A minibinder for a protease-associated domain protein

The target was protease-associated domain-containing protein 1-like from Pteriomorphia, and the sequence used may be just one domain of it. The binding site consisted almost entirely of loops.

Target sequence: MTKKVFESLFLTFAVTFLTALCSDVKFATTPDLNLLYTSDNLFMQIVEPEEISYVYKVRPAKNFGGEFEKIYHHVPLVVANPYNGCSELVDKQLVHGAVVLIQRGDCSFVTKTINAENAGAVAVLITDNDTQNDEAQIQMVQDGTEREVQIPSLFLLGKDGYMIKATLEKYHMDSAIINIPFNITGMPTMINQQPPWTLW

Starting minibinder, 73 residues: MKKPFSEETKEKVRKAGRPLVEGYGKEHGLTEEQTENLLEIVTEFYFEFIDDEDESDDEVAKRFEKFFESVIY

Co-folded model of the target and the binder:
């Protein structure tokens, strides 16, 4: 094995291993974002606006939706219109290349994710319609229709979704700016910045 | 961590949930195969969270309905 091949394999392993340390998973192959899915949860960081600039816990769907193909850095988070995502999204220009926040209810999680994907979203956050839910993570399941969805679909606590949407409305912002998936193991000297209204 | 469960308990839950999932399948145009697959998937997920080994059939059916709605909608 040449030095260049060995160094490439080692760097790939080291990067993958560092990103997976939070999940307690051993990994020795090429970069594989699937290591971020070895726990029940992923994380999102909100960069802007500052008022909601925390780290949020999100839960991938149990058996539908894709996995993140890459780490999205400074990607827009846009509130869906309609908010329930049960029909074609109106603001496709804002949604294209963005992560979309959709409210639970009225149709299946799969339908919401399809509508977001059709509008060009790179991922979907589905927030609980109980805006006081600050602890219960829902397991999202395919609706039996065998419709394929390629983008990630993740559950967000209702309190978190409410606070994000309310803050964007307060500041008349079209989007937040986020990092997803967010690697919390890269902060050895800092306390994880959970929202003050949600404990996980 | 998934707890072990008996095949008897699994069949009890599947039996209790079948009318609901079959009704859902008819309403949403699922084939019999799609409906059966959905019942199996939801039953397996149910046991990751709920232990109904000592519950009546009526209690199981009620919990299954709430669980089904919570994981689909």
């Amino acid at each position: 094995m040449t030095k260049k091949v060995f160094e490439s394999l080692f760097l790939t392993f080291a990067v993958t291993f560092l990103t997976a340390l939070c999940s307690d998973v051993k990994f020795a192959t090429t970069p594989d974002l699937n290591l971020l899915y070895t726990s029940d949860n992923l994380f999102m960081q909100i960069v802007e606006p500052e008022e909601i600039s925390y780290v949020y816990k999100v839960r991938p769907a149990k058996n539908f939706g894709g996995e993140f193909e890459k780490i999205y850095h400074h990607v827009p988070l846009v509130v869906a219109n309609p908010y329930n995502g049960c029909s074609e999204l109106v603001d496709k220009q804002l949604v294209h290349g963005a992560v979309v926040l959709i409210q639970r209810g009225d149709c299946s999680f799969v339908t919401k994710t399809i509508n977001a994907e059709n509008a060009g979203a790179v991922a979907v956050l589905i927030t609980d319609n109980d805006t006081q839910n600050d602890e219960a993570q829902i397991q999202m399941v395919q609706d039996g229709t065998e419709r394929e969805v390629q983008i990630p679909s993740l559950f967000l606590l209702g309190k978190d979704g409410y606070m994000i949407k309310a803050t964007l409305e307060k500041y008349h912002m079209d989007s937040a700016i986020i990092n997803i998936p967010f690697n919390i193991t890269g902060m050895p000297t800092m306390i994880n910045q959970q929202p003050p209204w949600t404990l996980w | 961590m998934k707890k072990p469960f008996s095949e008897e308990t699994k069949e009890k839950v599947r039996k209790a949930g079948r009318p609901l999932v079959e009704g859902y399948g008819k309403e949403h145009g699922l084939t019999e195969e799609q409906t059966e697959n959905l019942l199996e998937i939801v039953t397996e997920f149910y046991f990751e969270f709920i232990d109904d080994e000592d519950e009546s059939d009526d209690e199981v059916a009620k919990r299954f309905e709430k669980f089904f709605e919570s994981v689909i909608y």

All structures and all shifts in binding described here were computed, with nothing measured in the laboratory.

At the outset, the binder's first helix offered Tyr24 for a hydrogen bond to the backbone of target Asp143, while binder Leu30 and Leu38 covered the target stretch from Asp143 to Thr145. On the binder's second helix, Phe45 lay against target Lys62, Asn63 and Val141, Glu48 formed a salt bridge with that lysine, and Phe49 touched target Gln139. The binder's tail, Ser70 to Tyr73, used its backbone to hydrogen-bond with target Arg104, Gly105, Phe109 and Val141. A script chose the swaps, always applying them to the best binder so far, the current lead.

Step 1, p.Tyr73His, came out behind in the prediction. The binder's terminal tyrosine had rested on target Cys107 and Ser108, its backbone bonded to target Arg104 and Gly105. With histidine, the binder could not be placed reliably. The smaller, more polar ring may have anchored the tail less well in this particular sequence. The starting design remained the current lead.

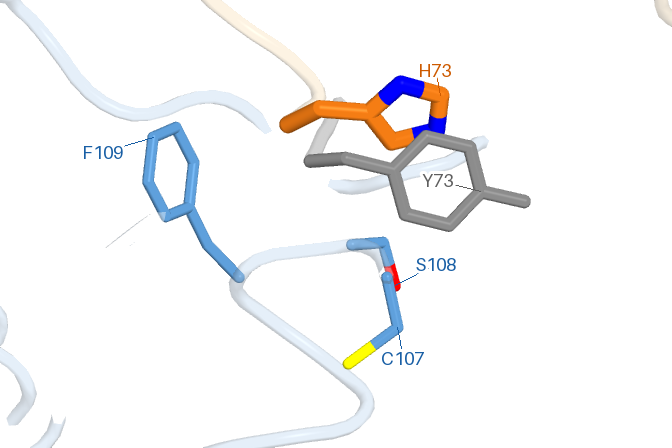
The p.Tyr73His swap near target Cys107, Ser108 and Phe109, with the old side chain gray, the new one orange and target residues blue. Each close-up shows one of several predicted models, with close polar atoms joined by dashes; the text follows the consensus of the predictions, so the two can differ.

Step 2, p.Gln34Lys, was predicted to strengthen binding. Glutamine, on the second helix, had only grazed target Gly144, Thr145 and Glu146. Lysine hydrogen-bonded to the Thr145 backbone and lay against Glu146, and binder Tyr24 now also leaned on target Asp143. A long, positively charged donor plausibly suited this acidic loop. The variant became the current lead.

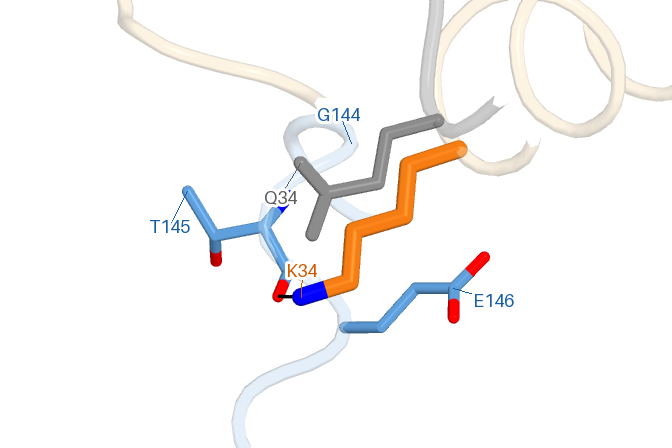
The p.Gln34Lys swap beside target Gly144, Thr145 and Glu146.

Step 3 combined p.Phe49Tyr, p.Asp51Ser and p.Tyr73His, giving a poorer predicted binder that was set aside. Binder positions 49 and 51 had no persistent contact in either the current lead or the variant. His73 kept the backbone bond to target Arg104 and still touched Ser108, but lost Gly105 and Cys107. A looser tail may have outweighed a new contact between binder Leu38 and target Gln142.

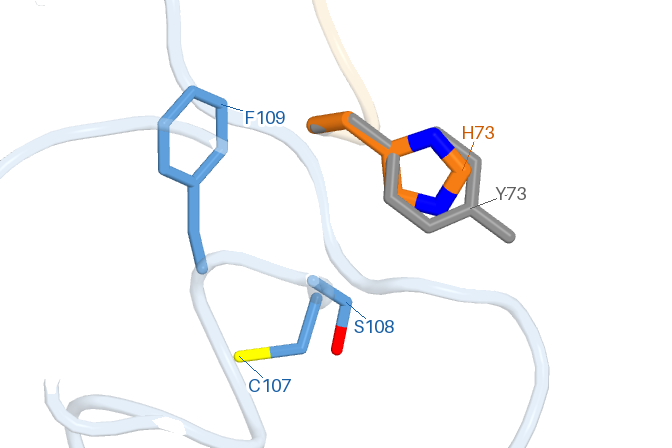
Target Cys107, Ser108 and Phe109 around the p.Tyr73His swap.

In step 4, p.Leu30Met, p.Lys34Ile and p.Ile41Tyr were expected to hurt badly. No dependable binding geometry emerged, leaving only the old contacts to reason from. Isoleucine could not supply the lysine's side-chain bond to target Thr145. Methionine changed the shape presented to target Gly144 and Thr145, and tyrosine added bulk where binder Ile41 had met target Asn63. Any of these could have contributed.

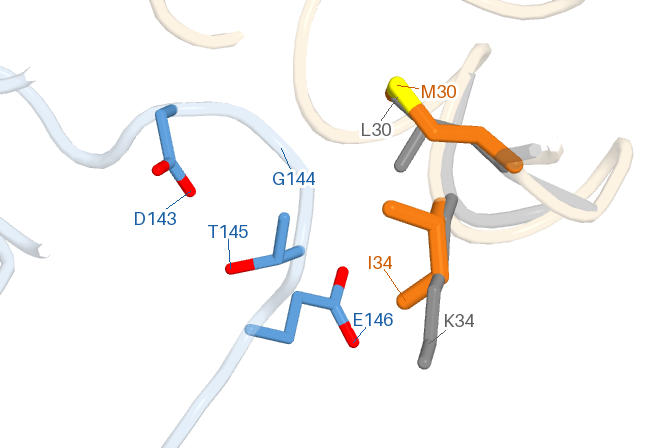
The p.Lys34Ile and p.Leu30Met swaps, overlaid on the earlier pose, with target Asp143 to Glu146.

With p.Leu30Arg, p.Lys34Gln and p.Leu38Ser, step 5 fell far behind in the prediction, and the binder's position became uncertain. The original residues had together covered target Asp143 to Glu146. Trading the leucines for a charged side chain and a small polar one probably removed the nonpolar surface on which that loop rested.

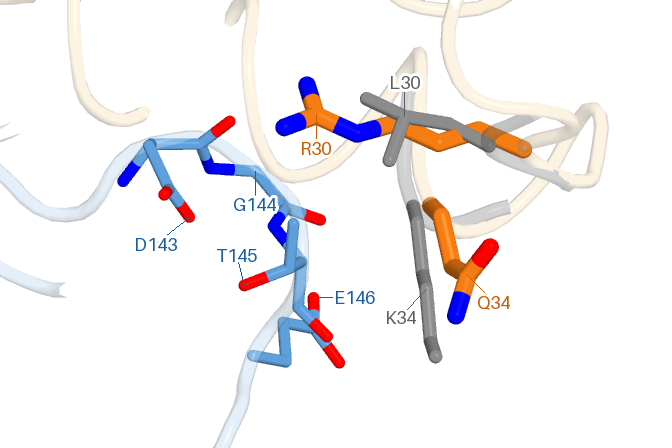
The p.Leu30Arg and p.Lys34Gln swaps, superimposed on the earlier pose, near target Asp143 to Glu146.

Step 6 introduced p.Leu30Ile, p.Ile41Tyr and p.Ile72Thr, and the modelled interface deteriorated sharply. Binder Leu30 had touched target Gly144 and Thr145, binder Ile41 target Asn63, and binder Ile72 target Asp143. The variant had no trustworthy placement. Altered branching at 30, a large ring at 41 and lost hydrophobic surface at 72 were all possible causes.

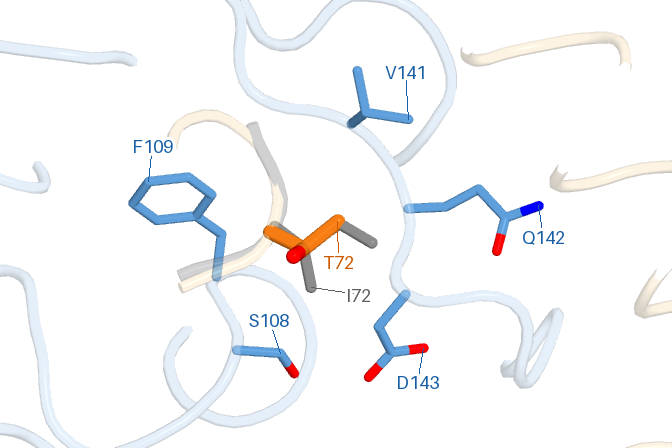
The p.Ile72Thr swap, laid onto the earlier pose, among target Ser108, Phe109 and Val141 to Asp143.

Step 7, p.Ile72Trp alone, was predicted to weaken binding greatly. The tail's isoleucine had linked separate parts of the site, with its backbone bonded to target Phe109 and its side chain against target Asp143. Tryptophan yielded no convincing complex. The indole was perhaps too large to fit while that backbone bond stayed aligned.

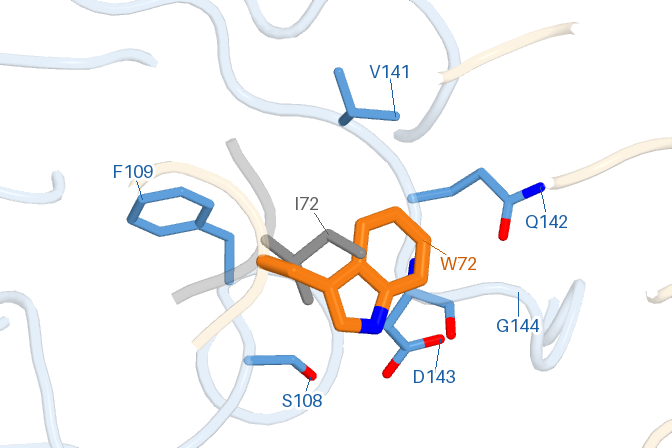
The p.Ile72Trp swap, overlaid on the earlier pose, with target Ser108, Phe109 and Val141 to Gly144.

Step 8 introduced p.Ile41Thr, p.Arg63Tyr and p.Val71Asn, and the modelled interface improved. Binder Asn71 kept valine's backbone pairing and packing with target Val141, and hydrogen-bonded to the backbone of target Gln139, which valine had merely touched. An amide suits exposed loop backbone, so this was a plausible source of the gain, though it was never tested alone. Binder Thr41 only brushed target Asn63 and Val141, and binder position 63 stayed off the interface.

Elsewhere, binder Phe67 settled onto target Val141 and binder Lys34 onto target Thr145, while the tail lost its bond to target Gly105. All three swaps joined Lys34 in the current lead.

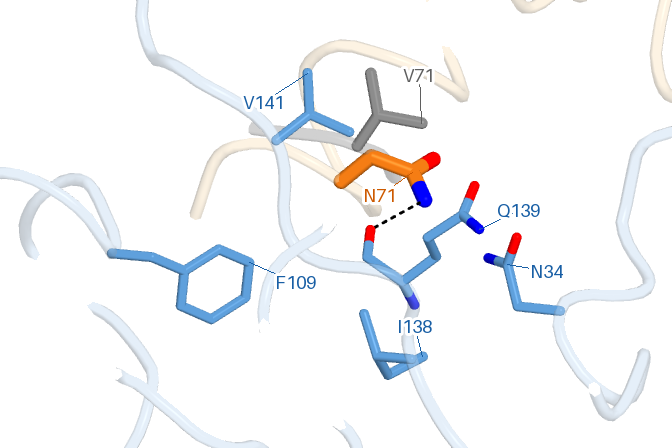
The p.Val71Asn swap, with the old binder laid onto the new pose, near target Asn34, Phe109, Ile138, Gln139 and Val141.

Step 9, comprising p.Phe45Ser, p.Phe49Leu and p.Tyr73Phe, produced a much poorer predicted binder. The ring of binder Phe45 had covered target Gln139 and Val141, whereas serine scarcely reached target Lys62 and Gln139. Binder position 49 still had no lasting contact, and Phe73 reproduced the tyrosine's interactions. That left the missing ring at 45 as the likeliest explanation.

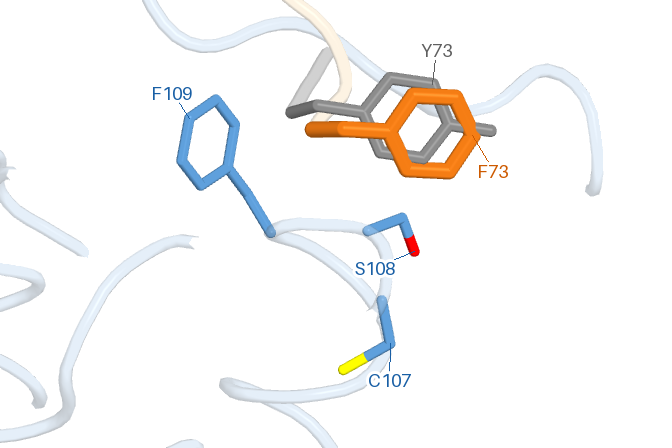
The p.Tyr73Phe swap next to target Cys107, Ser108 and Phe109.

In step 10, p.Phe45His, p.Phe67Val and p.Glu69Asp came out far behind in the prediction. Binder His45 hydrogen-bonded to target Lys62 and Gln139 and still touched Val141, but binder Val67, on the third helix, no longer reached that valine. Binder position 69 remained marginal to target Arg104. Binder Thr41 gained packing on target Val141, and the tail recovered its bond to target Gly105. The added hydrogen bonds may have been worth less than the phenylalanines' hydrophobic cover.

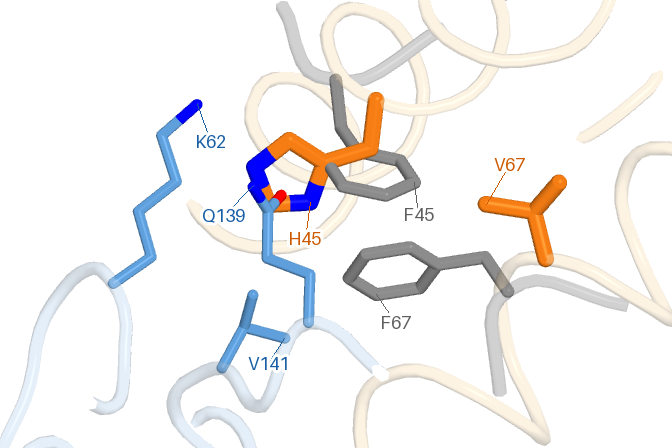
The p.Phe45His and p.Phe67Val swaps with target Lys62, Gln139 and Val141.

Step 11 brought p.Leu30Gln, p.Phe49Gln and p.Lys66Ser, which were expected to hurt severely. The resulting complex was too uncertain to read. Of the replaced residues, only Leu30 had steadily engaged the target, at Gly144 and Thr145, so making it polar was one suspect. The other swaps might have acted indirectly by destabilizing the binder's helices.

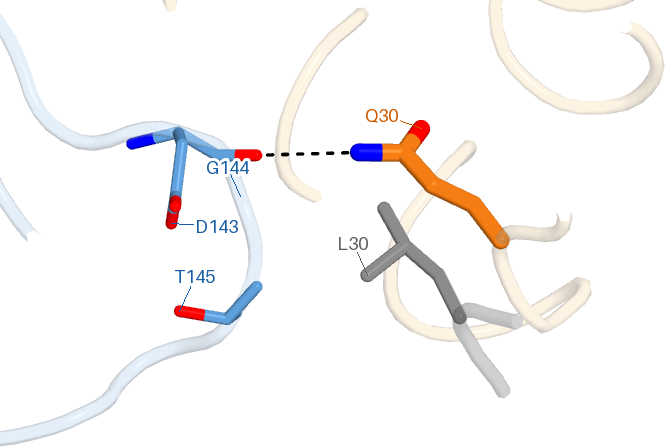
Target Asp143, Gly144 and Thr145 beside the p.Leu30Gln swap.

For step 12, p.Tyr24Phe, p.Leu30Met and p.Lys34Glu, the prediction was much weaker binding. Lacking the hydroxyl, binder Phe24 lost both the hydrogen bond and the packing with target Asp143, which binder Met30 only skimmed. Binder Glu34 touched target Gly144 and Thr145, but could not donate the lysine's bond and brought negative charge to an acidic loop. Binder Leu38 also left target Gly144. Binder Asn37 picked up contacts with target Gly144 and Glu146, including a bond to the glycine's backbone, apparently without making up the loss.

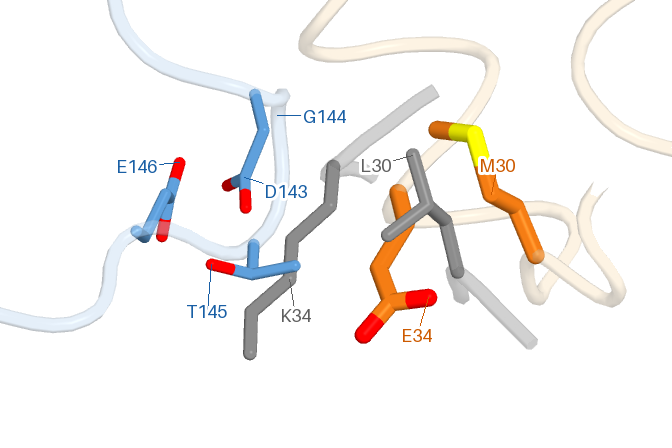
The p.Lys34Glu and p.Leu30Met swaps along target Asp143 to Glu146.

After p.Lys34Thr, p.Thr41Asn and p.Ile72His in step 13, the modelled interface deteriorated greatly, leaving no credible arrangement of the chains. Threonine was probably too short to reach the backbone of target Thr145, and histidine put a polar ring where isoleucine had fitted against target Asp143. Binder Thr41 had had little contact to lose.

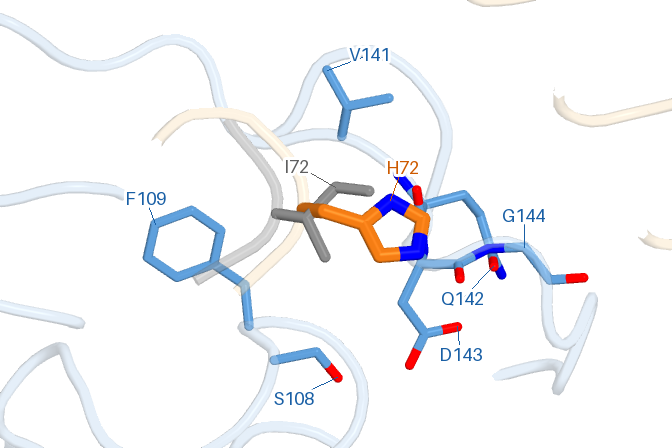
The p.Ile72His swap, superimposed on the earlier pose, among target Ser108, Phe109 and Val141 to Gly144.

Step 14 combined p.Lys34Gln, p.Phe49Tyr and p.Tyr73His, giving a better predicted binder that became the current lead. Binder Gln34 kept the bond to the backbone of target Thr145 but gave up the lysine's packing on Thr145 and Glu146. Binder Tyr49 made no consistent contact, and His73 matched the tyrosine's interactions with target Arg104, Cys107 and Ser108. These contacts did not explain the gain. Each swap had appeared in a losing variant earlier, suggesting that its effect depended on the surrounding sequence.

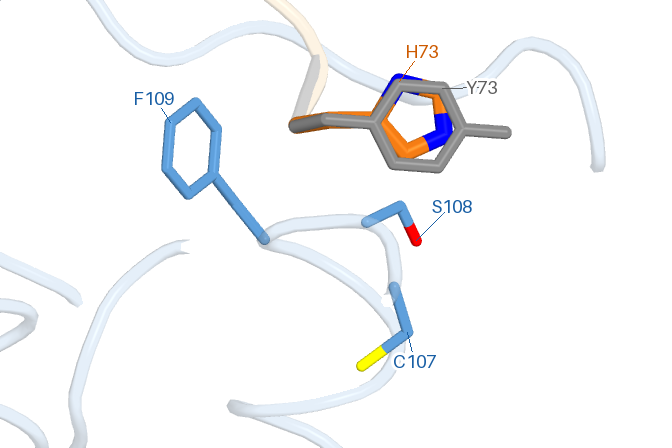
The p.Tyr73His swap alongside target Cys107, Ser108 and Phe109.

Step 15, with p.Leu30Ile, p.Phe67Leu and p.His73Asn, landed far behind in the prediction, and its binding mode was unresolved. The swaps removed the rings that had rested on target Val141 and on target Cys107 and Ser108, and reshaped the contact with target Gly144 and Thr145. Packing may have suffered in several places at once.

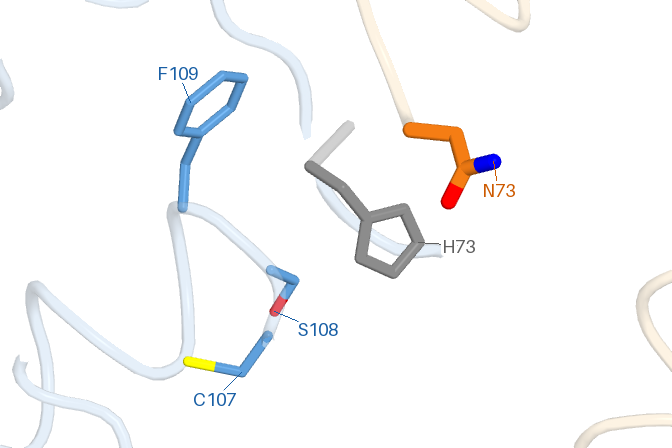
The p.His73Asn swap, laid onto the earlier pose, near target Cys107, Ser108 and Phe109.

In step 16, p.Tyr24Lys, p.Gln34Thr and p.Asn71Met were predicted to weaken binding drastically. The old side chains had hydrogen-bonded to the target backbone at Asp143, Thr145 and Gln139, respectively. No reliable structure showed what replaced those bonds, but methionine lacked the amide, threonine the reach, and lysine the tyrosine's rigid ring.

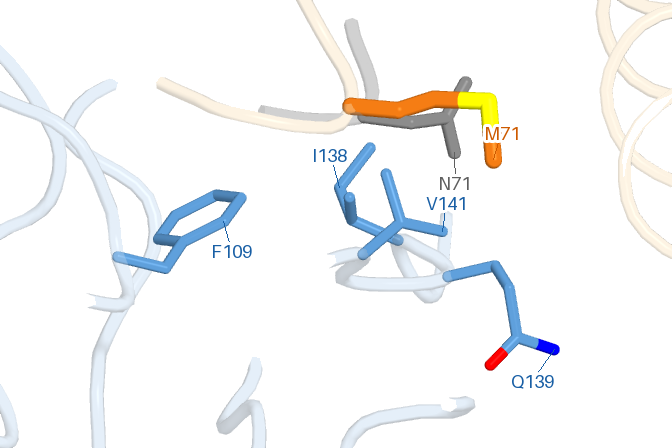
The p.Asn71Met swap with target Phe109, Ile138, Gln139 and Val141.

Step 17, p.Asn37Glu alone, was expected to hurt a great deal. This asparagine on the second helix had hydrogen-bonded to target Glu146, and with glutamate the binder found no well-defined position. Repulsion between neighbouring carboxylates, along with the loss of a donor, was the natural inference. The swap was dropped.

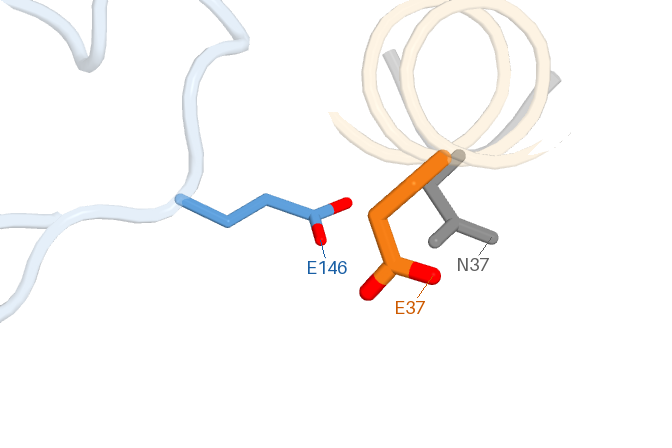
The p.Asn37Glu swap, overlaid on the earlier pose, beside target Glu146.

The best design overall came from step 14. It carried p.Ile41Thr, p.Phe49Tyr, p.Arg63Tyr, p.Val71Asn and p.Tyr73His, with position 34 back at its original glutamine. It was a far better predicted binder than the start, and its interface was modelled with confidence.

Final sequence: MKKPFSEETKEKVRKAGRPLVEGYGKEHGLTEEQTENLLETVTEFYFEYIDDEDESDDEVAKYFEKFFESNIH

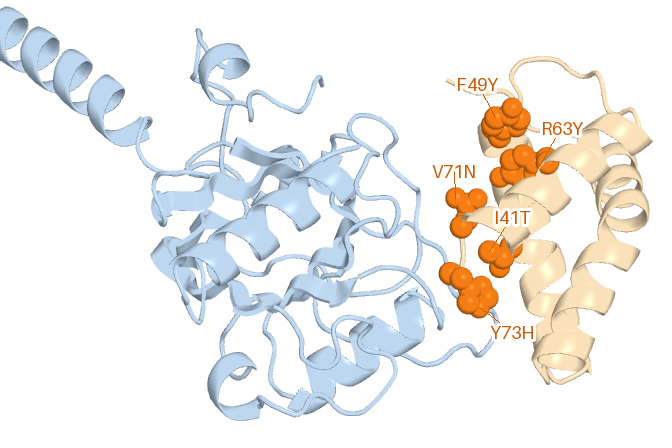
The whole final complex, with the target pale blue, the binder pale orange and side chains that differ from the start as orange spheres.

For this target, the predictions favored hydrogen bonds to exposed loop backbone, supported by nonpolar packing. The preferred donors were binder Tyr24 for target Asp143, glutamine or lysine at binder position 34 for target Thr145, and binder Asn71 for target Gln139. A neutral amide at binder position 37 suited target Glu146. Packing came from binder Leu30 and Leu38 around target Gly144, and from binder Phe45 and Phe67 over target Val141. In the binder's tail, whose backbone engaged target Arg104, Phe109 and Val141, the predictions favored isoleucine at 72 and a ring at 73, with histidine succeeding in only one setting. Binder Glu48 paired with target Lys62 in the final design but was never varied.

The clearest things to avoid, each predicted from a single swap, were glutamate at binder position 37 and tryptophan at 72. The predictions also ran against replacing binder Leu30 or Tyr24, placing an acid or a short branched residue at 34, and putting smaller or more polar side chains at 38, 45 or 67, although those lessons were less certain because the swaps always came in groups.